Shaping a nanobody against a DUF86 domain-containing protein

The starting design was a nanobody of 118 residues, and it sat uncertainly on its target, a DUF86 domain-containing protein from Burkholderiaceae: no arrangement of the pair could be predicted with confidence. All the structures and outcomes here were computed, and none was confirmed by experiment.

The target sequence was: MPTAGERCEHVLEAIDRISAYVNGSDEQAFLQNDVLRDACYYRFVVIGEAADCLCRDCSNEISQLRGQHPGLAMGLSFAHKLRTRLAHIYHHVDPTIVWATIQKDLPQLRADIIALRSLLP

The nanobody began as: EVQLVESGGGLVQPGGSLTLSCAASGFTFSLSMMAWYRQAPGKKRELVAGVNSVDLTLYMDSVKGRFTISRDNAKNSVYLQMNSLRAEDTAVYYCAATVATRGSQTYWGQGTLVTVSS

Predicted starting complex, target first:
């Protein structure tokens, strides 16, 4: 079973892989490239699974970060929610939502997870 | 200057309804994660509901099915529809915004009091 620190590393690696995958693309290229989307979707599943575990296992550390990273708990919950939609309602997932998540939400999650990781062995 | 102004709180009977509103200014609202938190006397502030920049929502378990969060990017506003209110919902409710371009900083409104009492 991965430790909490290892789960943070899994999140950070998955975010960085998504960033590399979409580098040089715009939204239209993302919408038209099934292989690119599938690769990103898999990484979101990794992120959301780890996020769920971190919420359960790191509640004290997340609470400790509330002053400096008050969005961390909510960001982890949204990541888990997105994973749940991708895993269970795949035919209804709007890829524009996924593209917007990559552009608008992942940078903040990355910073929050770095902070969480710093509190873990 | 970031401002969040809550309104809509008040006294309501158990089983009643209220709609809270939060008007936002001073940041790019459409890029924000918006949330409602609440704090009852002697309790820690807790997340009630959230909506992110792509309209994904989340709720604490005790309010699921009773409360609905929504956002209106054209009006820079977020709302909390509260139905089937219970005494346990009595608290000061705070609007909060988290904006990624500001280094994960969260901004808070002044709060609006909701009292559920017979």
């Amino acid at each position: 079973m991965p430790t909490a620190g290892e789960r943070c590393e899994h999140v950070l690696e998955a975010i960085d892989r998504i960033s590399a995958y979409v580098n040089g693309s715009d939204e239209q290229a993302f919408l038209q490239n099934d292989v690119l989307r599938d690769a990103c979707y898999y990484r979101f599943v990794v992120i959301g699974e780890a996020a769920d575990c971190l919420c359960r296992d790191c509640s004290n550390e997340i609470s400790q970060l509330r002053g400096q990273h008050p969005g961390l708990a909510m960001g982890l919950s949204f990541a888990h929610k997105l994973r749940t939609r991708l895993a269970h309602i795949y035919h209804h997932v709007d890829p524009t939502i996924v593209w917007a998540t990559i552009q608008k939400d992942l940078p903040q999650l990355r910073a929050d997870i770095i902070a969480l990781r710093s509190l873990l062995p | 200057e970031v401002q969040l102004v809550e309104s809509g709180g008040g006294l309501v009977q158990p089983g009643g309804s209220l709609t809270l509103s939060c008007a936002a200014s001073g940041f790019t609202f459409s890029l924000s994660m918006m949330a409602w938190y609440r704090q009852a006397p002697g309790k820690k502030r807790e997340l009630v509901a959230g909506v992110n920049s792509v309209d994904l929502t989340l709720y604490m378990d005790s309010v699921k099915g009773r409360f609905t969060i929504s956002r209106d990017n054209a009006k820079n506003s977020v709302y909390l529809q509260m139905n089937s209110l219970r005494a346990e919902d009595t608290a000061v409710y705070y609007c909060a915004a988290t904006v990624a371009t500001r280094g994960s900083q969260t901004y808070w409104g002044q709060g609006t009091l909701v009292t559920v009492s017979s």

Residues were numbered sequentially along each chain, with no antibody numbering scheme. Each candidate was made from the best design so far, the current lead, and compared with it.

The first candidate carried Ser104Phe in the binder's CDR3, and predicted binding was weaker. A small hydroxyl side chain had become a large aromatic one, but neither version had a reliable placement, so no contact could explain the difference.

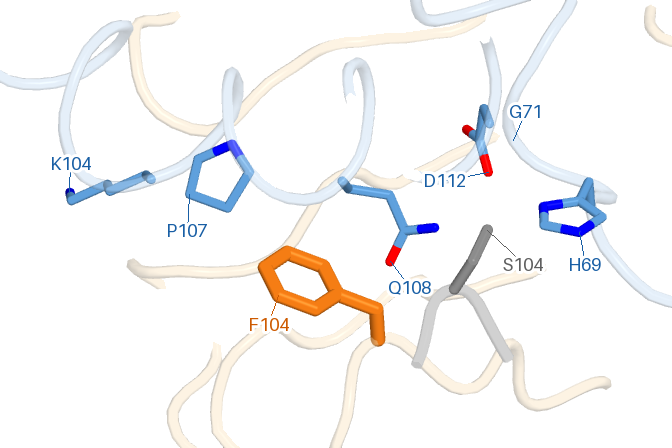
Ser104Phe is shown near target Lys104, Pro107 and Gln108, with the old side chain gray, the new one orange and the target's residues blue. The close-ups each come from a single predicted structure, whose polar contacts are dashed; the text follows the consensus of the predictions, so the two can differ.

Leu58Phe, in CDR2, was expected to hurt. It kept the position hydrophobic while replacing a branched side chain with a flat ring. The complex remained uncertain, and so did the cause.

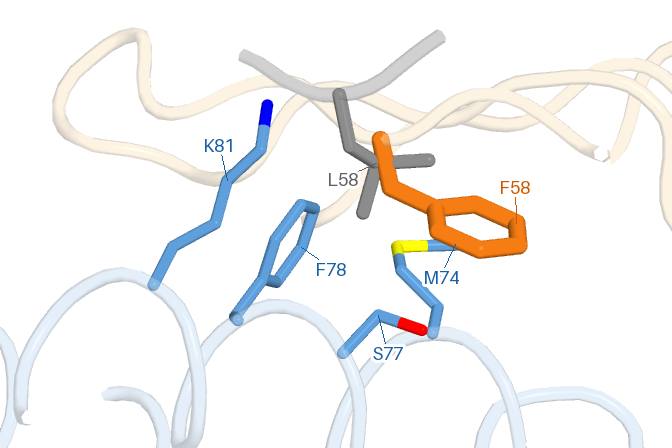
Leu58Phe is shown with target Met74, Ser77, Phe78 and Lys81.

With Leu56Gln, also in CDR2, the modelled interaction got weaker. A polar amide in place of leucine left the nanobody without a settled position, and there were no dependable contacts to interpret.

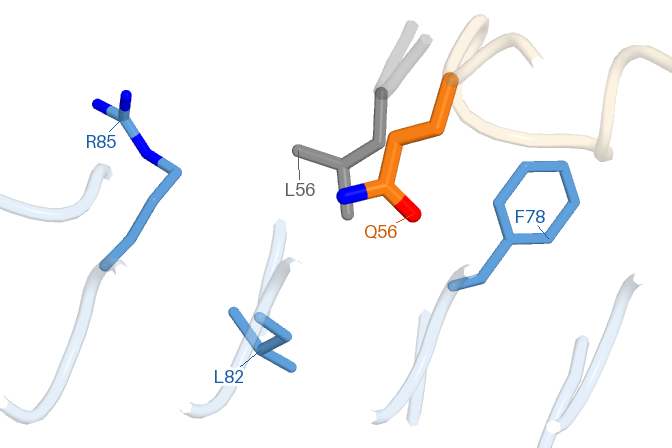
Leu56Gln appears beside target Phe78, Leu82 and Arg85.

Leu56Trp put a bulky indole at the same position, and this candidate was expected to be a weaker binder. Its placement was unresolved too, and the starting design remained the current lead.

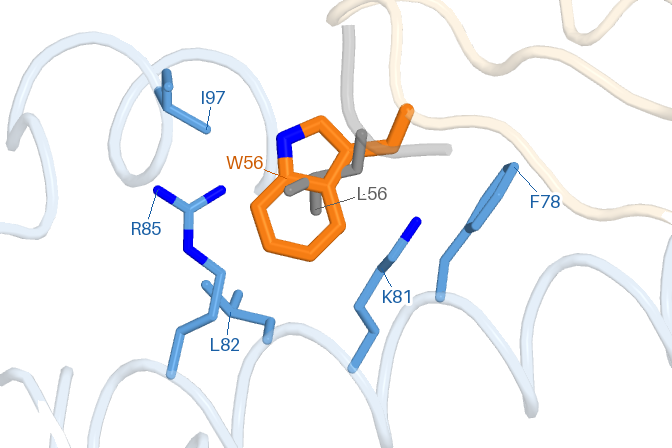
Leu56Trp is drawn with target Phe78, Lys81, Leu82, Arg85 and Ile97.

Leu31Trp/Ala35Val changed two CDR1 residues together, and predicted binding was far stronger. The nanobody now took up a well-defined position on a largely helical face of the target. Its Trp31 lay against target Lys104, and its Val35 against target Met74. An indole can cover the hydrocarbon stretch of a lysine, and valine offers a methionine more nonpolar surface than alanine does. Either or both may have settled the complex, since neither mutation was tried alone. The pair was carried forward in the current lead.

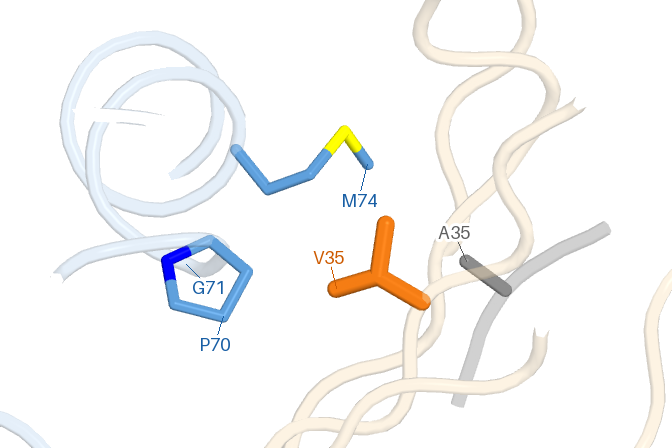
Ala35Val is shown with target Pro70, Gly71 and Met74.

Gly50Glu/Val54Thr, in CDR2, made the modelled interaction much weaker. In the current lead, binder Gly50 just grazed target Met74 and Phe78, while binder Val54 rested on target Ile97 and Ala100. After the mutations, the nanobody could no longer be placed reliably. Both brought polar atoms toward nonpolar surfaces, and glutamate added bulk as well, but their shares in the loss could not be separated.

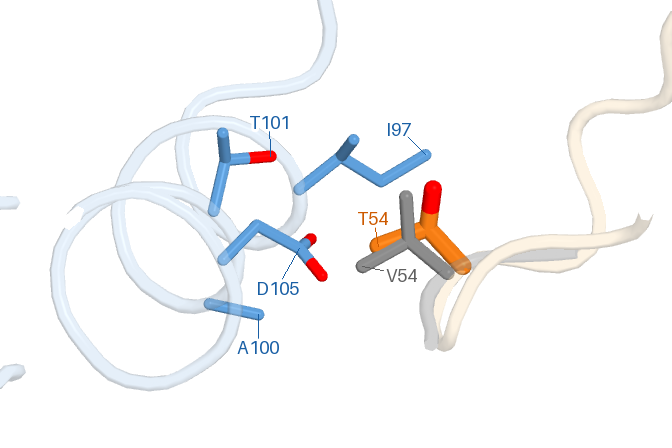
Val54Thr is laid onto the earlier design's pose, near target Ile97, Ala100, Thr101 and Asp105.

Thr98Asn, in CDR3, was expected to hurt a great deal. Like threonine, the asparagine lay against target Pro70 and Gln108, and it added hydrogen bonds to target Asp112 and the backbone of target Gly71. Elsewhere, however, binder Ala100 lost its contact with target Pro107, and binder Ser104 lost its hydrogen bond to target Gln108. The new bonds may have come at the expense of the fit of the rest of the loop.

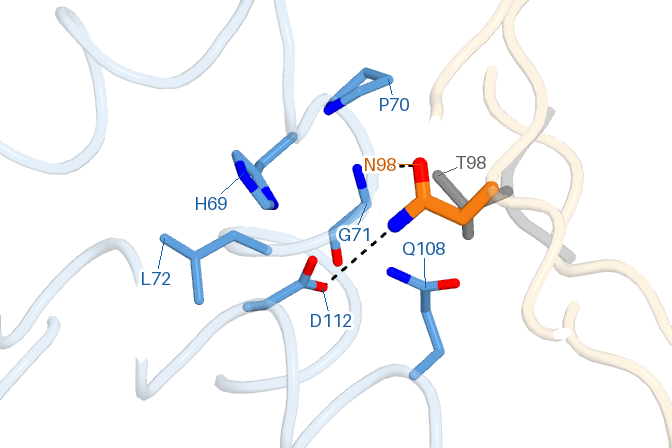
Thr98Asn appears among target Pro70, Gly71, Gln108 and Asp112.

Leu56Ile left predicted binding essentially unchanged. In CDR2, leucine had leaned on target Phe78, and isoleucine kept that contact while also reaching target Lys81. The two hydrophobic isomers apparently served about equally well here, and the current lead kept its leucine.

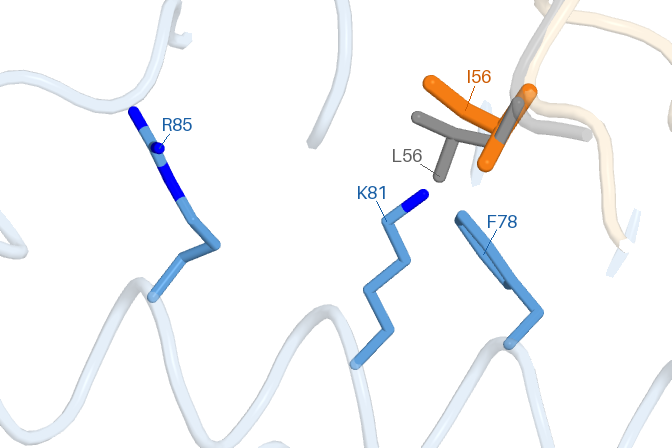
Leu56Ile is drawn with target Phe78, Lys81 and Arg85.

The candidate with Ala96Gly, in CDR3, was expected to be a much weaker binder. The alanine's methyl group had pressed against target Pro70, whereas glycine made no consistent contact. The binder's framework Trp108 also stopped packing against target Gly67. Removing the methyl probably left a gap, and glycine's flexibility may have loosened the base of the loop.

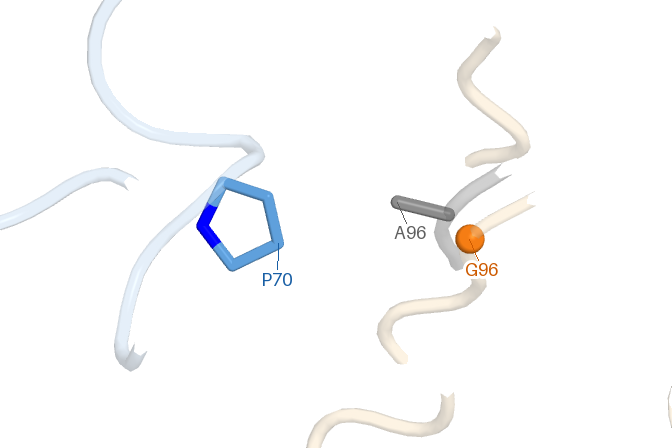
Ala96Gly is shown beside target Pro70.

With Ser53Glu, in CDR2, predicted binding became far weaker. The serine had nestled against target Lys104 and formed a hydrogen bond with target Asp105, and the glutamate version had no trustworthy placement. A nearby lysine might seem to invite an acid, but the mutation removed a hydrogen bond donor and would have put a longer, negative side chain beside an aspartate, a likely source of repulsion.

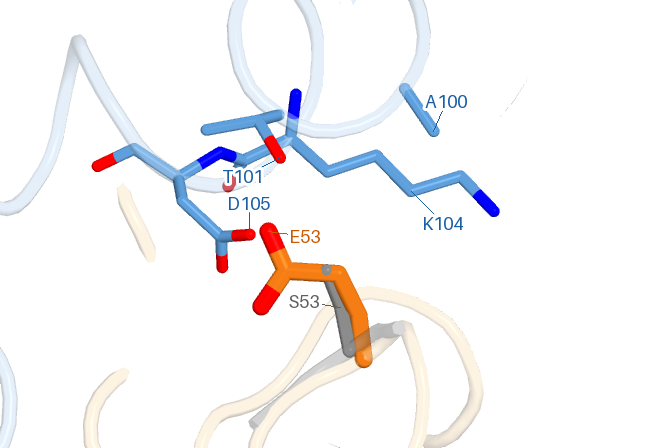
Ser53Glu is laid onto the earlier design's pose, with target Ala100, Thr101, Lys104 and Asp105.

Leu56Glu placed the same acid further along CDR2, and the modelled interaction got stronger. Glutamate preserved leucine's contact with target Phe78 and added a salt bridge to target Arg85. Its methylene groups could lie against the ring while its carboxylate met the positive charge, which plausibly explained the gain. Neutral glutamine had not helped here, though it was tried before the complex was well defined. Glu56 joined Trp31 and Val35 in the current lead.

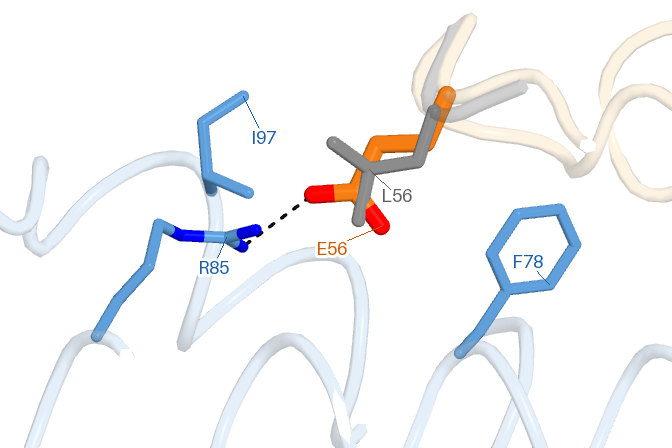
Leu56Glu appears with target Phe78, Arg85 and Ile97.

Met33His, in CDR1, was expected to hurt. The methionine had fitted against target Gly71, Met74 and Phe78. Of those, histidine kept only Met74, and instead touched target Gln108 and Asp105, with a hydrogen bond to the aspartate. The flexible, nonpolar methionine seemed to be worth more in this patch than the new polar contacts.

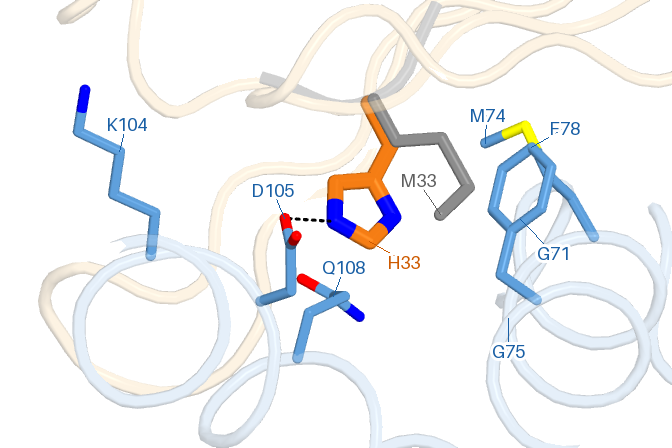
Met33His is drawn among target Gly71, Met74, Phe78, Asp105 and Gln108.

Trp31Gln/Ala100Ser, spanning CDR1 and CDR3, gave weaker predicted binding. Where tryptophan had lain against target Lys104, glutamine only brushed it, while serine retained alanine's contacts with target Pro107 and Gln108. That pointed toward the missing indole as the cause, although a cost from the serine could not be excluded.

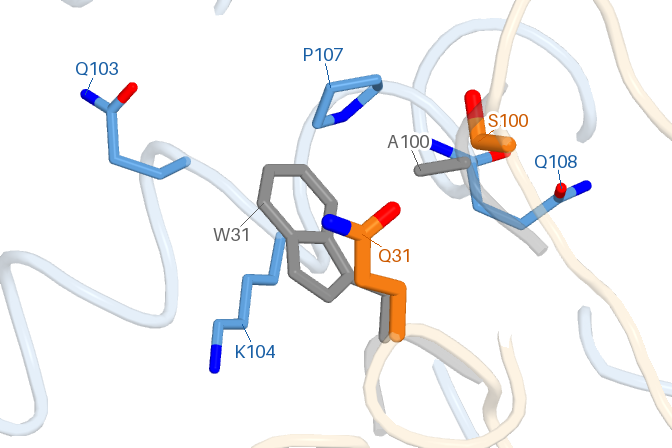
Trp31Gln/Ala100Ser is shown with target Gln103, Lys104, Pro107 and Gln108.

With Gly50Lys, in CDR2, the modelled interaction got much weaker. Glycine had sat at the very edge of contact with target Met74 and Phe78, and with lysine the nanobody lost its defined position. Candidates with either charge here had now fared badly, suggesting too little room for a long side chain, a poor setting for a charge, or both.

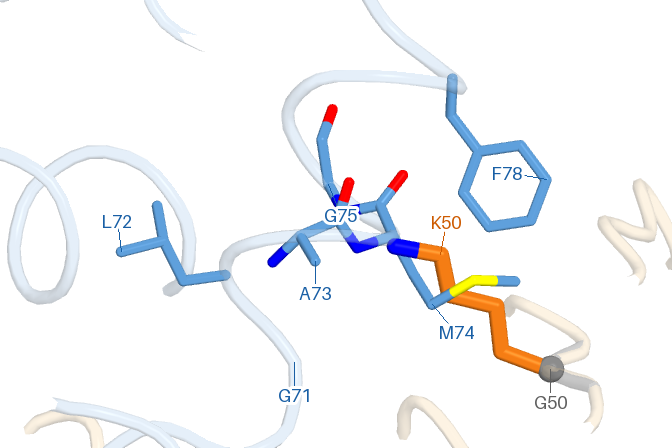
Gly50Lys is laid onto the earlier design's pose, near target Gly71, Met74, Gly75 and Phe78.

Ala100Tyr, in the binder's CDR3, was expected to help. Tyrosine touched the same target residues as alanine had, Pro107 and Gln108, so the gain involved no new partner. Aromatic rings often stack well on proline, and the larger side chain probably covered this surface more fully. Tyr100 was carried forward in the current lead.

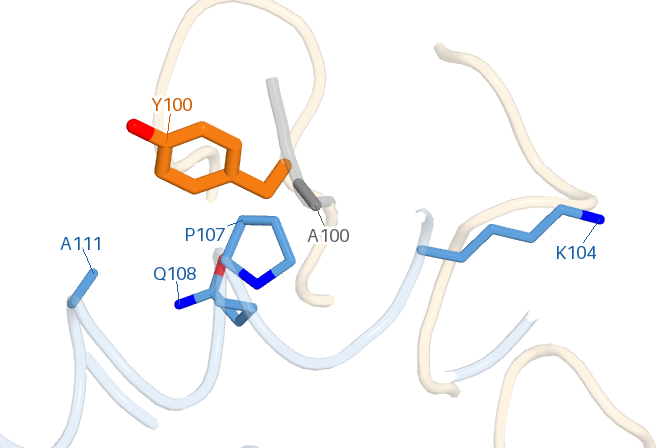
Ala100Tyr appears beside target Lys104, Pro107, Gln108 and Ala111.

Next door in CDR3, Val99Gly made predicted binding weaker. Both valine and glycine only skimmed target Gln108, but the neighbouring binder Thr98 gained a hydrogen bond to that glutamine and lost its contact with target Pro70. The valine may therefore have mattered mainly by holding the loop in shape.

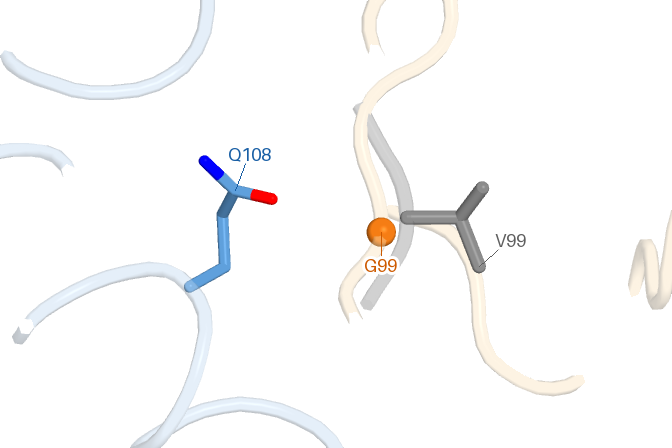
Val99Gly is drawn with target Gln108.

The candidate with Glu56Ile, in CDR2, was expected to be a far weaker binder. Glutamate had touched target Phe78 and paired with target Arg85, and with isoleucine the complex became uncertain. Losing the salt bridge probably contributed. Yet isoleucine had been compatible with a defined complex before the binder acquired Tyr100, so the contacts did not fully explain the size of the loss. Glu56 stayed.

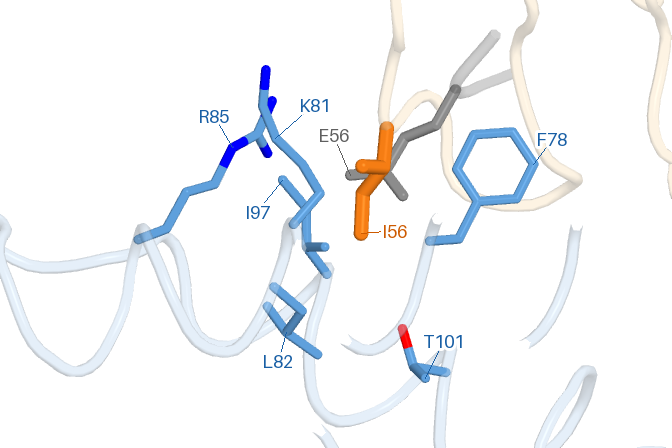
Glu56Ile is shown with target Phe78, Lys81, Arg85 and Ile97.

The best design overall carried Leu31Trp/Ala35Val/Leu56Glu/Ala100Tyr, with a confidently modelled interface and far stronger predicted binding than the start.

Its sequence was: EVQLVESGGGLVQPGGSLTLSCAASGFTFSWSMMVWYRQAPGKKRELVAGVNSVDETLYMDSVKGRFTISRDNAKNSVYLQMNSLRAEDTAVYYCAATVYTRGSQTYWGQGTLVTVSS

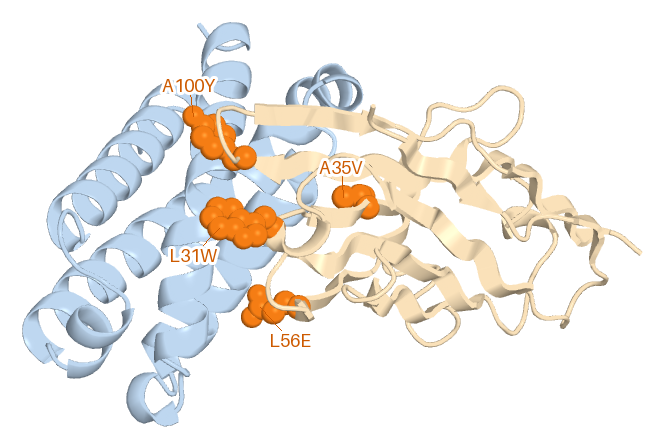
The whole final complex is shown with the target pale blue, the binder pale orange and the side chains that differ from the start as orange spheres.

So what did this target want from a binder? Around target Met74 and Phe78, the predictions favored nonpolar side chains, supplied by binder Met33, Val35, Leu47 and Leu58, with a tiny glycine at position 50. Around target Pro70, they favored the close fit of binder Ala96 and Thr98, with Val99 apparently supporting the loop. The binder's Thr106 and framework Tyr37 and Trp108 also lay against that proline and hydrogen bonded to the target's backbone, although they were never varied.

Beyond those patches, the predictions favored aromatic rings at binder positions 31 and 100, against target Lys104 and Pro107 respectively, with the caveat that position 31 was never changed alone. They also favored an acid at binder position 56 facing target Arg85, and a small hydrogen bond donor at 53 facing target Asp105. They disfavored long, charged side chains at binder positions 50 and 53, glycine at 96 and 99, and mutations that gained a hydrogen bond while giving up existing packing.